Interviewer: This site on shikimate kinase from Bacillaceae mixes greasy side chains with acidic and basic ones, so a binder has to cover nonpolar surface without stranding charges away from water.

The target sequence is: MKAIYLTGFMGAGKTTIGENLAKELNLPVLDTDQQIEKKLNMTIKEIFTNHGEGFFRKEETNILKELPTDDVIITTGGGIVINAENRDWMKKHGYVISLHADLDIIYERVHTDTNRPLASKKTKAELTDMYLSRESFYQDCTFLIETSNKCIEDIVNEIKTRLKYKGFGNK

The starting minibinder, 85 residues long, is: SELRRVIAQSLRNADRIYAIFLEAERTGDPALHQKASDLFGEETQFLIAYAKTVSPDEAARVKKLIDDIFDYLAGFFGYDIYDNQ

Co-folded model of the target and the binder:
């Protein structure tokens, strides 16, 4: 069975949905950011602050190509879709599922976060601009799943139904 | 105090970098994105070096500042500070 790639903007629930989908399908789940951290023995923050964005983007492409392409769910960082090489790889080797949450819900999480005093200063307009700059990249996918106002079980069941329609698990 | 001045200047620099990233997003200009990314790298390299010259308590405050600035800019890098819970 081809790989399943989960993409999406910040706050879309990629990790939680990926873990629940993995349990339902009896497949392993691997996260690209976690695998980069494991490979380099550094946190993502440390990689960006010590080595810069360009280095991270190169490692992001490398890890994507190093991970299995069969019988696996791969959750991805929100910026992985910006590079066309990464989008082309994922479409070639699996089903690309883009997760979308309403920006209002994402904004509420950002602006109420007392643990991140600088990040919580973002306006909704600024968050919207960031999403719109990347919208076409997230839409470059096998199918898009709306995650807002749905429980995890309904989201996972919708994904399973849409995957089966696309031929996942066919003999 | 020097630490207080460093923190204040770094917060001003973070706001400037944020504004350049926003302009890059609005215009679709990859050169502006690269400029903001380079300025972020310069700021963090300075703060990392500065942390080595101060007391452990002060170094911890500088490291918190680096983390706060990264969280502030993380969205422009596509890093989701909220997806991992």
């Amino acid at each position: 069975m081809k790989a399943i790639y989960l993409t999406g903007f910040m706050g879309a629930g990629k990790t939680t949905i990926g873990e629940n989908l993995a349990k339902e399908l009896n497949l392993p789940v691997l996260d690209t950011d976690q695998q980069i951290e494991k490979k380099l023995n550094m946190t993502i923050k440390e990689i960006f602050t010590n080595h810069g964005e360009g280095f991270f983007r190169k490692e992001e492409t490398n890890i994507l190509k190093e991970l299995p392409t069969d019988d696996v769910i791969i959750t991805t960082g929100g910026g992985i879709v910006i590079n066309a090489e990464n989008r082309d790889w994922m479409k070639k080797h699996g089903y690309v599922i883009s997760l979308h949450a309403d920006l209002d819900i994402i904004y509420e999480r950002v602006h109420t976060d007392t643990n991140r005093p600088l990040a919580s200063k973002k306006t909704k307009a600024e968050l919207t601009d960031m999403y719109l700059s990347r919208e076409s990249f997230y839409q470059d996918c096998t199918f898009l799943i709306e995650t807002s106002n749905k429980c995890i079980e309904d989201i996972v069941n919708e994904i399973k139904t849409r995957l089966k329609y696309k031929g996942f698990g066919n003999k | 105090s020097e630490l207080r001045r460093v923190i204040a200047q770094s917060l001003r620099n973070a706001d400037r970098i944020y504004a350049i990233f926003l302009e890059a997003e609005r215009t679709g200009d990859p050169a502006l994105h690269q400029k903001a990314s380079d300025l972020f790298g310069e700021e963090t390299q300075f703060l990392i070096a500065y942390a080595k010259t101060v007391s452990p308590d002060e170094a911890a405050r500088v490291k918190k500042l680096i983390d706060d600035i990264f969280d502030y800019l993380a969205g422009f890098f596509g890093y989701d500070i909220y997806d991992n819970q």

What kind of evidence do we have?

Designer: Every structure and binding effect here comes from computation, and none from measurement.

Interviewer: The first round changes the binder's second helix with T44S. What happens?

Designer: It is predicted to be beneficial. Serine still touches target T49 but lacks threonine's hydrogen bond to its backbone. Binder F40 gains contact with T49, and binder Y82 with target R116. Removing a methyl group may let the helix settle more comfortably. This becomes the running best, the base for further changes.

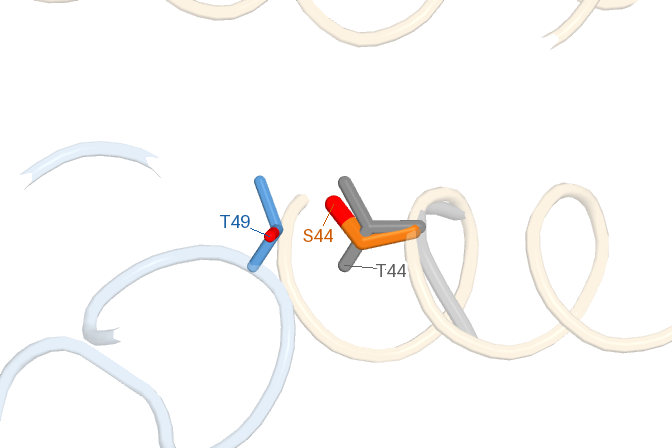
T44S beside target T49, with the old side chain gray, the new one orange and the target blue. Here and below, any dashes link polar atoms that lie close in one sampled model; the text follows the consensus of the predictions, so the two can differ.

Interviewer: What about Y72W, in the third helix?

Designer: The prediction is neutral, so tyrosine stays. Both rings rest on target L118, and tryptophan also reaches target A119. However, binder D15 loses its salt bridge to target K121 and binder F40 leaves target F48, which may cancel the gain.

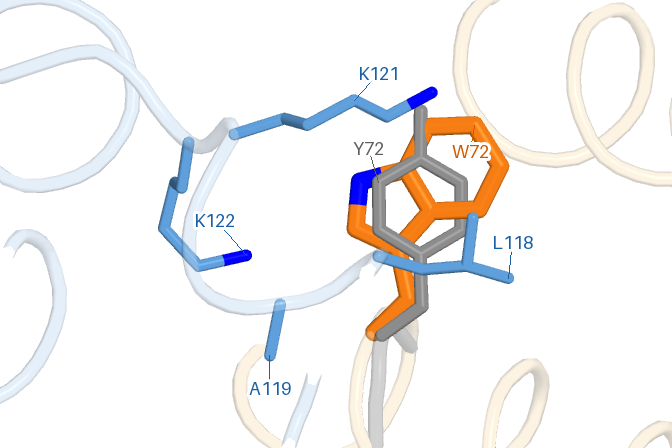
Y72W with target L118, A119, K121 and K122.

Interviewer: And Y18H, in the first helix?

Designer: Predicted binding is about the same. Tyrosine lies against target K122 and E126 and hydrogen bonds to the glutamate. Histidine still touches E126 but bonds to K122 instead. It looks like an even trade, and the running best stands.

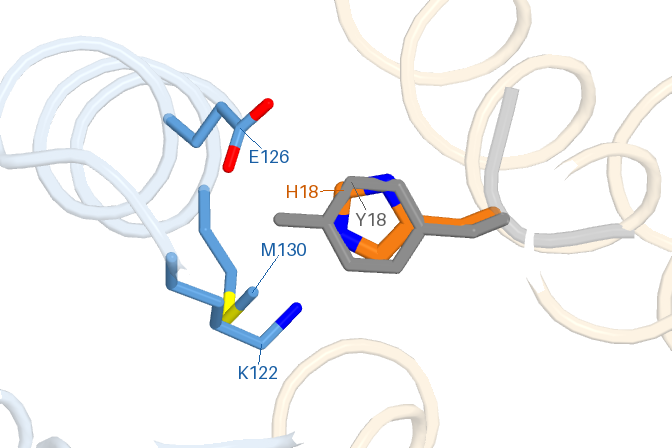
Y18H with target K122, E126 and M130.

Interviewer: Next come E25A and R26K in the first helix, with D80Y in the tail loop.

Designer: Together they are predicted to be beneficial, and all carry forward. Alanine gives up a salt bridge to target R134 and a hydrogen bond to target S133. Lysine touches target D129 without arginine's salt bridge. Tyrosine exchanges aspartate's polar links to target G11 and K14 for broader contact across M10, G11 and V110, while binder Y79 gains target D33 and F48. Better tail packing may outweigh the losses, but no change is isolated.

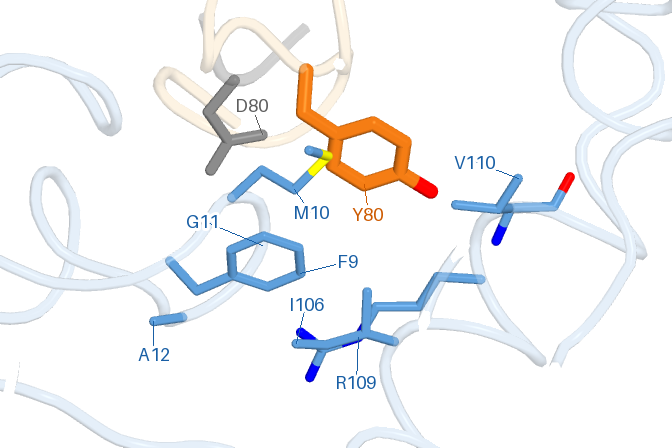
D80Y with target M10, G11, R109 and V110.

Interviewer: How do A25S, S44Y and D83Y fare?

Designer: Predicted binding is much weaker, and none is kept. Serine, like alanine at 25, only grazes the target. Binder Y44 adds a hydrogen bond to target N50, and Y83 reaches target R109 and V110, where aspartate has no stable partner. Yet binder F40 loses target F48, and binder I66 loses target T49. A bulky ring at 44 might disturb that patch.

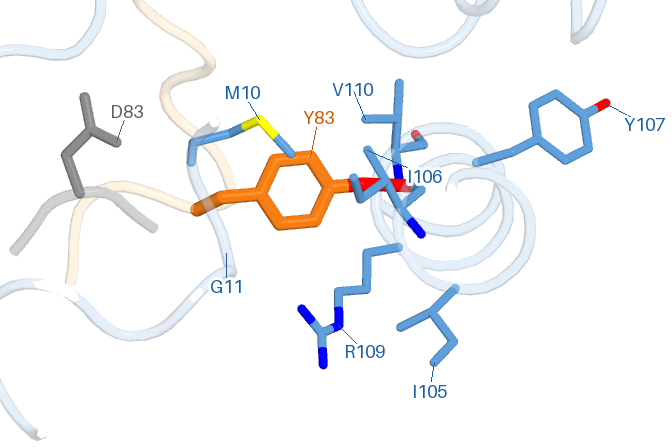
D83Y near target R109 and V110, with the old binder superimposed on the new pose.

Interviewer: What about F40M in the second helix with G75E in the third?

Designer: The pair is predicted to be deleterious and is dropped. Methionine fails to hold the ring's contacts with target F48 and T49. Glutamate keeps glycine's backbone hydrogen bond to target R134, touches target M10 and M130, and forms a salt bridge with target K122. The cost could lie in losing the ring, crowding position 75, or both.

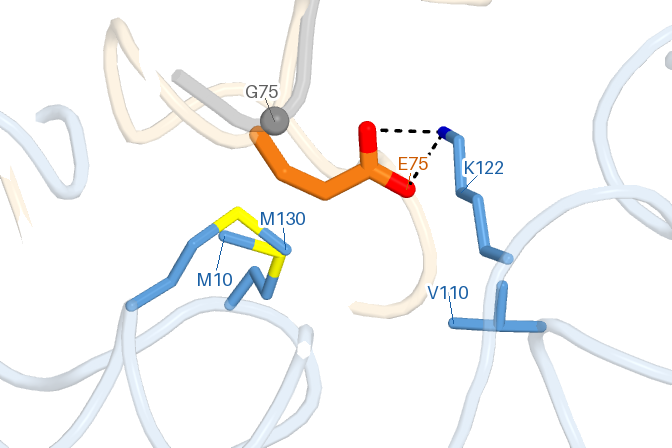
G75E among target M10, V110, K122 and M130.

Interviewer: Then L22Y, S44Y and F76W, one in each helix?

Designer: They are predicted to be strongly deleterious, so the running best stays. Binder Y22 retains leucine's contact with target E126 and adds a hydrogen bond to target D129. Tryptophan meets target M130 much as phenylalanine does. Binder Y44 again bonds to target N50, and binder F40 again loses target F48. That repetition casts suspicion on S44Y, though it never appears alone.

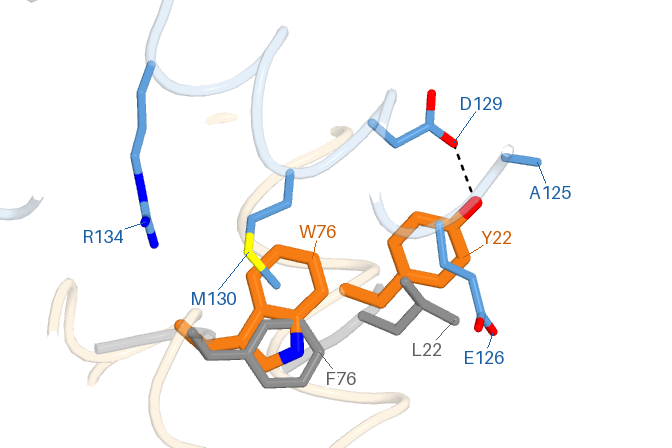
L22Y and F76W with target E126, D129, M130 and R134.

Interviewer: What do Y80D and D83K do in the tail?

Designer: Predicted binding is stronger, and both enter the running best. Aspartate at 80 recovers its hydrogen bond to the backbone of target G11, though binder Y79 loses target D33 and F48. Lysine replaces an unengaged aspartate and forms salt bridges with target D31 and D33. Matching that acidic patch is a plausible benefit, but the changes share the credit.

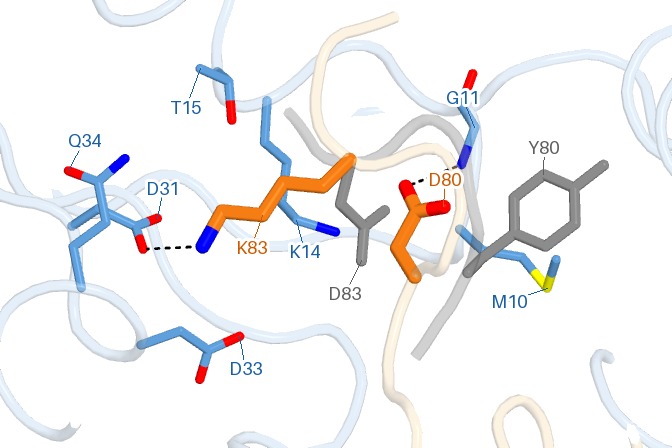
Y80D and D83K with target M10, G11, D31 and D33.

Interviewer: Still in the tail, what of Y82F, K83D and Q85D?

Designer: This round weakens predicted binding and is set aside. Phenylalanine keeps target R109 and V110 but loses target M10 and the hydrogen bond to target D113. Aspartate at 83 forfeits lysine's salt bridges, and position 85 loses a faint contact with target R109. A more negative tail may suit the nearby acids poorly.

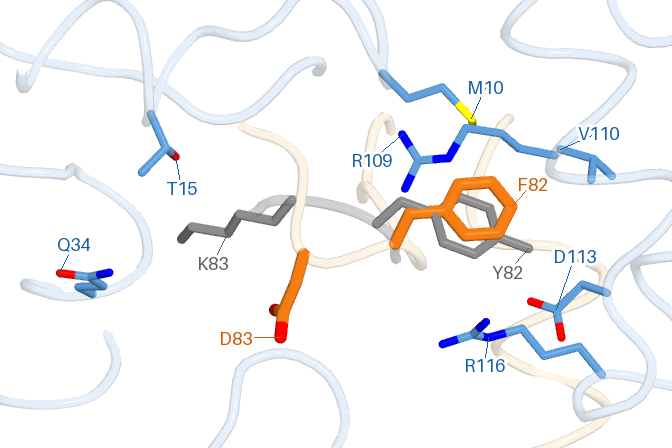
Y82F and K83D with target M10, T15, R109, V110 and D113.

Interviewer: How about F40T with G75R?

Designer: Predicted binding is far weaker, so neither stays. Threonine loses the ring's hold on target F48 and T49. Arginine reaches target M10, V110 and M130, but puts positive charge beside target K122, where glycine has no side chain. Repulsion may compound the lost packing, although the effects cannot be separated.

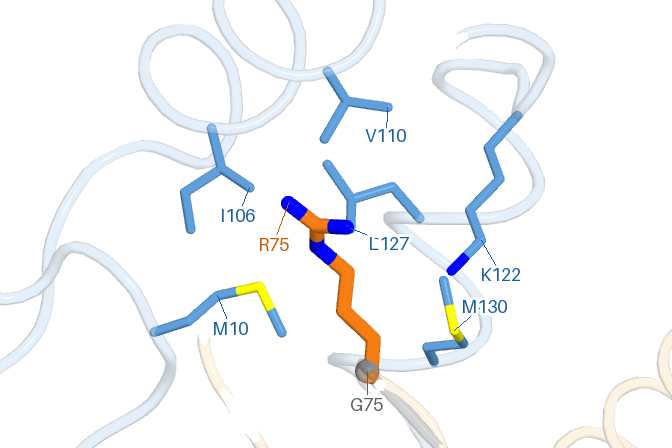
G75R among target M10, V110, K122 and M130.

Interviewer: And Y82Q alone?

Designer: It is predicted to be deleterious. Glutamine bonds to the backbone of target R109 and touches target R116, but gives up tyrosine's packing across target M10, R109, V110 and D113. A flexible polar chain probably covers that surface less well. Tyrosine remains.

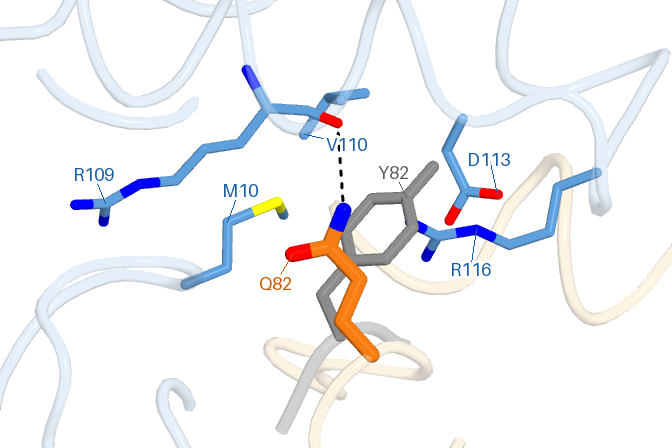
Y82Q with target M10, R109, V110, D113 and R116.

Interviewer: What does F70Y do in the third helix?

Designer: The predicted effect is strongly deleterious, and phenylalanine is retained. Both rings contact target K45 and F48. Tyrosine also reaches target T49, which binder F40 then loses. The hydroxyl may crowd this patch or be costly to bury, but the contacts alone don't explain so large an effect.

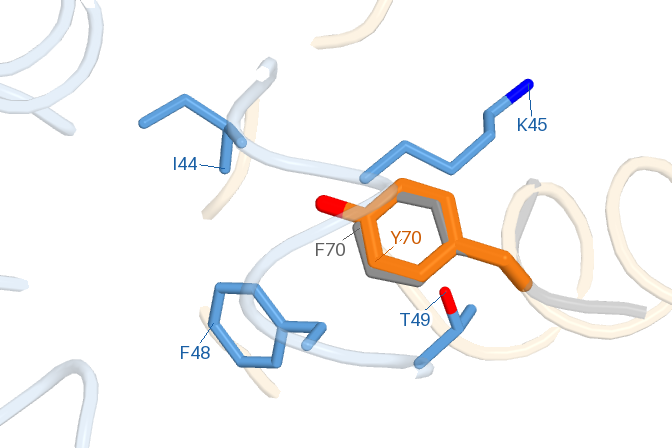
F70Y with target I44, K45, F48 and T49.

Interviewer: What follows from K26R with L65V?

Designer: They are predicted to be neutral and are not carried forward. Arginine restores the salt bridge to target D129, which lysine only touches, while neither residue at 65 in the third helix steadily meets the target. Competition from water may limit what that bridge is worth.

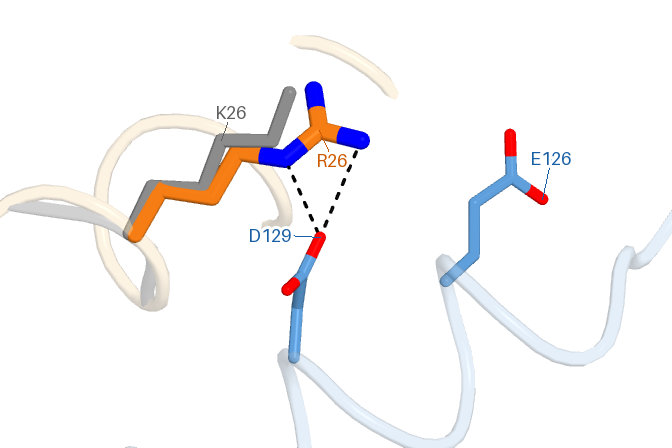
K26R with target E126 and D129.

Interviewer: And Y82E?

Designer: Predicted binding is weaker, so tyrosine stays. Glutamate touches target G11 and abandons the ring's partners. Binder D80 also trades its hydrogen bond to G11 for a salt bridge with target K14. As with glutamine, lost ring packing is a likely cause.

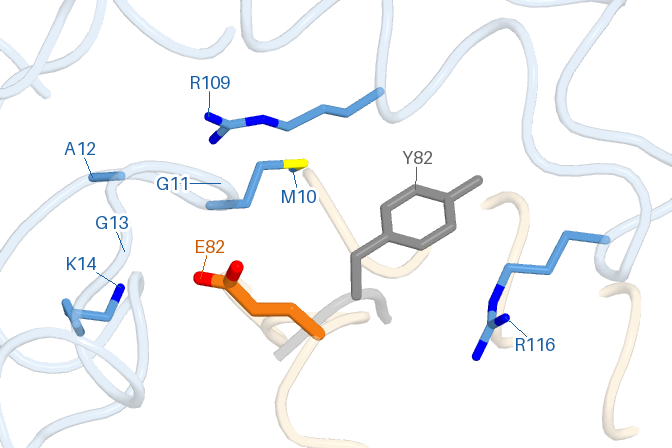
Y82E with target M10, G11, K14 and R109.

Interviewer: How about E2D with Y82F?

Designer: The pair comes out neutral in the prediction, leaving the running best unchanged. Position 2, in the first helix, has no lasting target contact either way. Phenylalanine holds target R109 and V110 while losing target M10 and D113, so the ring seems to matter more than its hydroxyl. This also points to K83D or Q85D in the earlier round with Y82F, and the lost salt bridges make K83D the likelier cause.

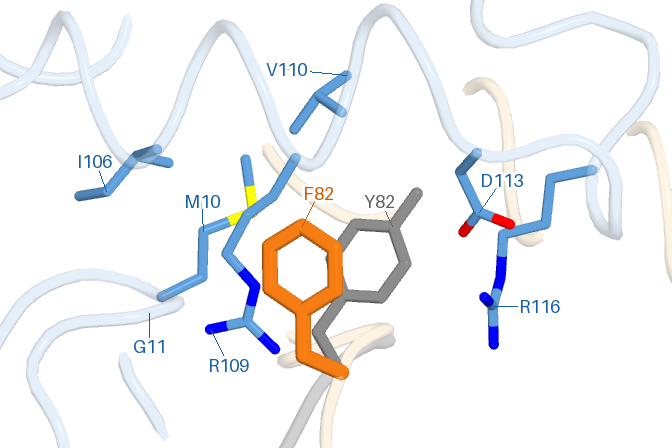
Y82F with target M10, R109, V110 and D113.

Interviewer: Which design is best overall?

Designer: The one carrying E25A, R26K, T44S and D83K, with position 80 back at aspartate. Its predicted binding is much stronger than the start's, and its interface is modelled with confidence.

Its sequence is: SELRRVIAQSLRNADRIYAIFLEAAKTGDPALHQKASDLFGEESQFLIAYAKTVSPDEAARVKKLIDDIFDYLAGFFGYDIYKNQ

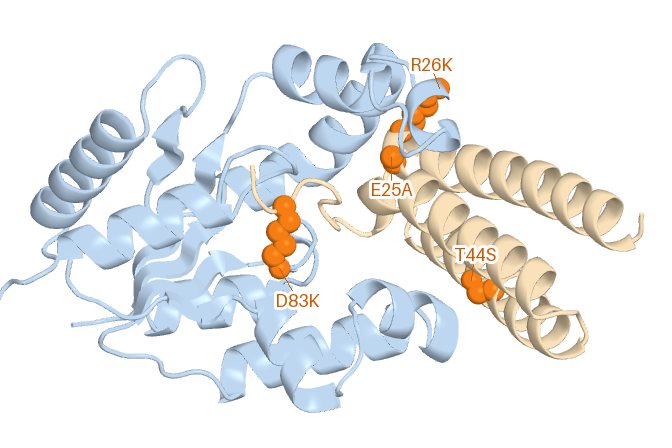
The final complex, with the target pale blue, the binder pale orange and side chains that differ from the start as orange spheres.

Interviewer: So what does this target want from a binder?

Designer: The predictions favor phenylalanine at binder positions 70 and 40 and a small serine at 44, together covering target K45, F48 and T49. In the tail, they favor an aromatic ring at 82 against target R109 and V110, and probably lysine at 83 facing target D31 and D33. Binder D71 pairs with target K45 and R116, and binder F77 rests on target F48, though neither is varied. Binder positions 18 and 72 tolerate the alternative rings tried.

They argue against a hydroxyl on binder ring 70 and against glutamine or glutamate at 82. Less certainly, because those changes come in groups, they disfavor bulk at 44, losing the ring at 40 and replacing glycine 75 with a long charged residue. Added contacts seem to help little when they disturb the packing around target F48 and T49.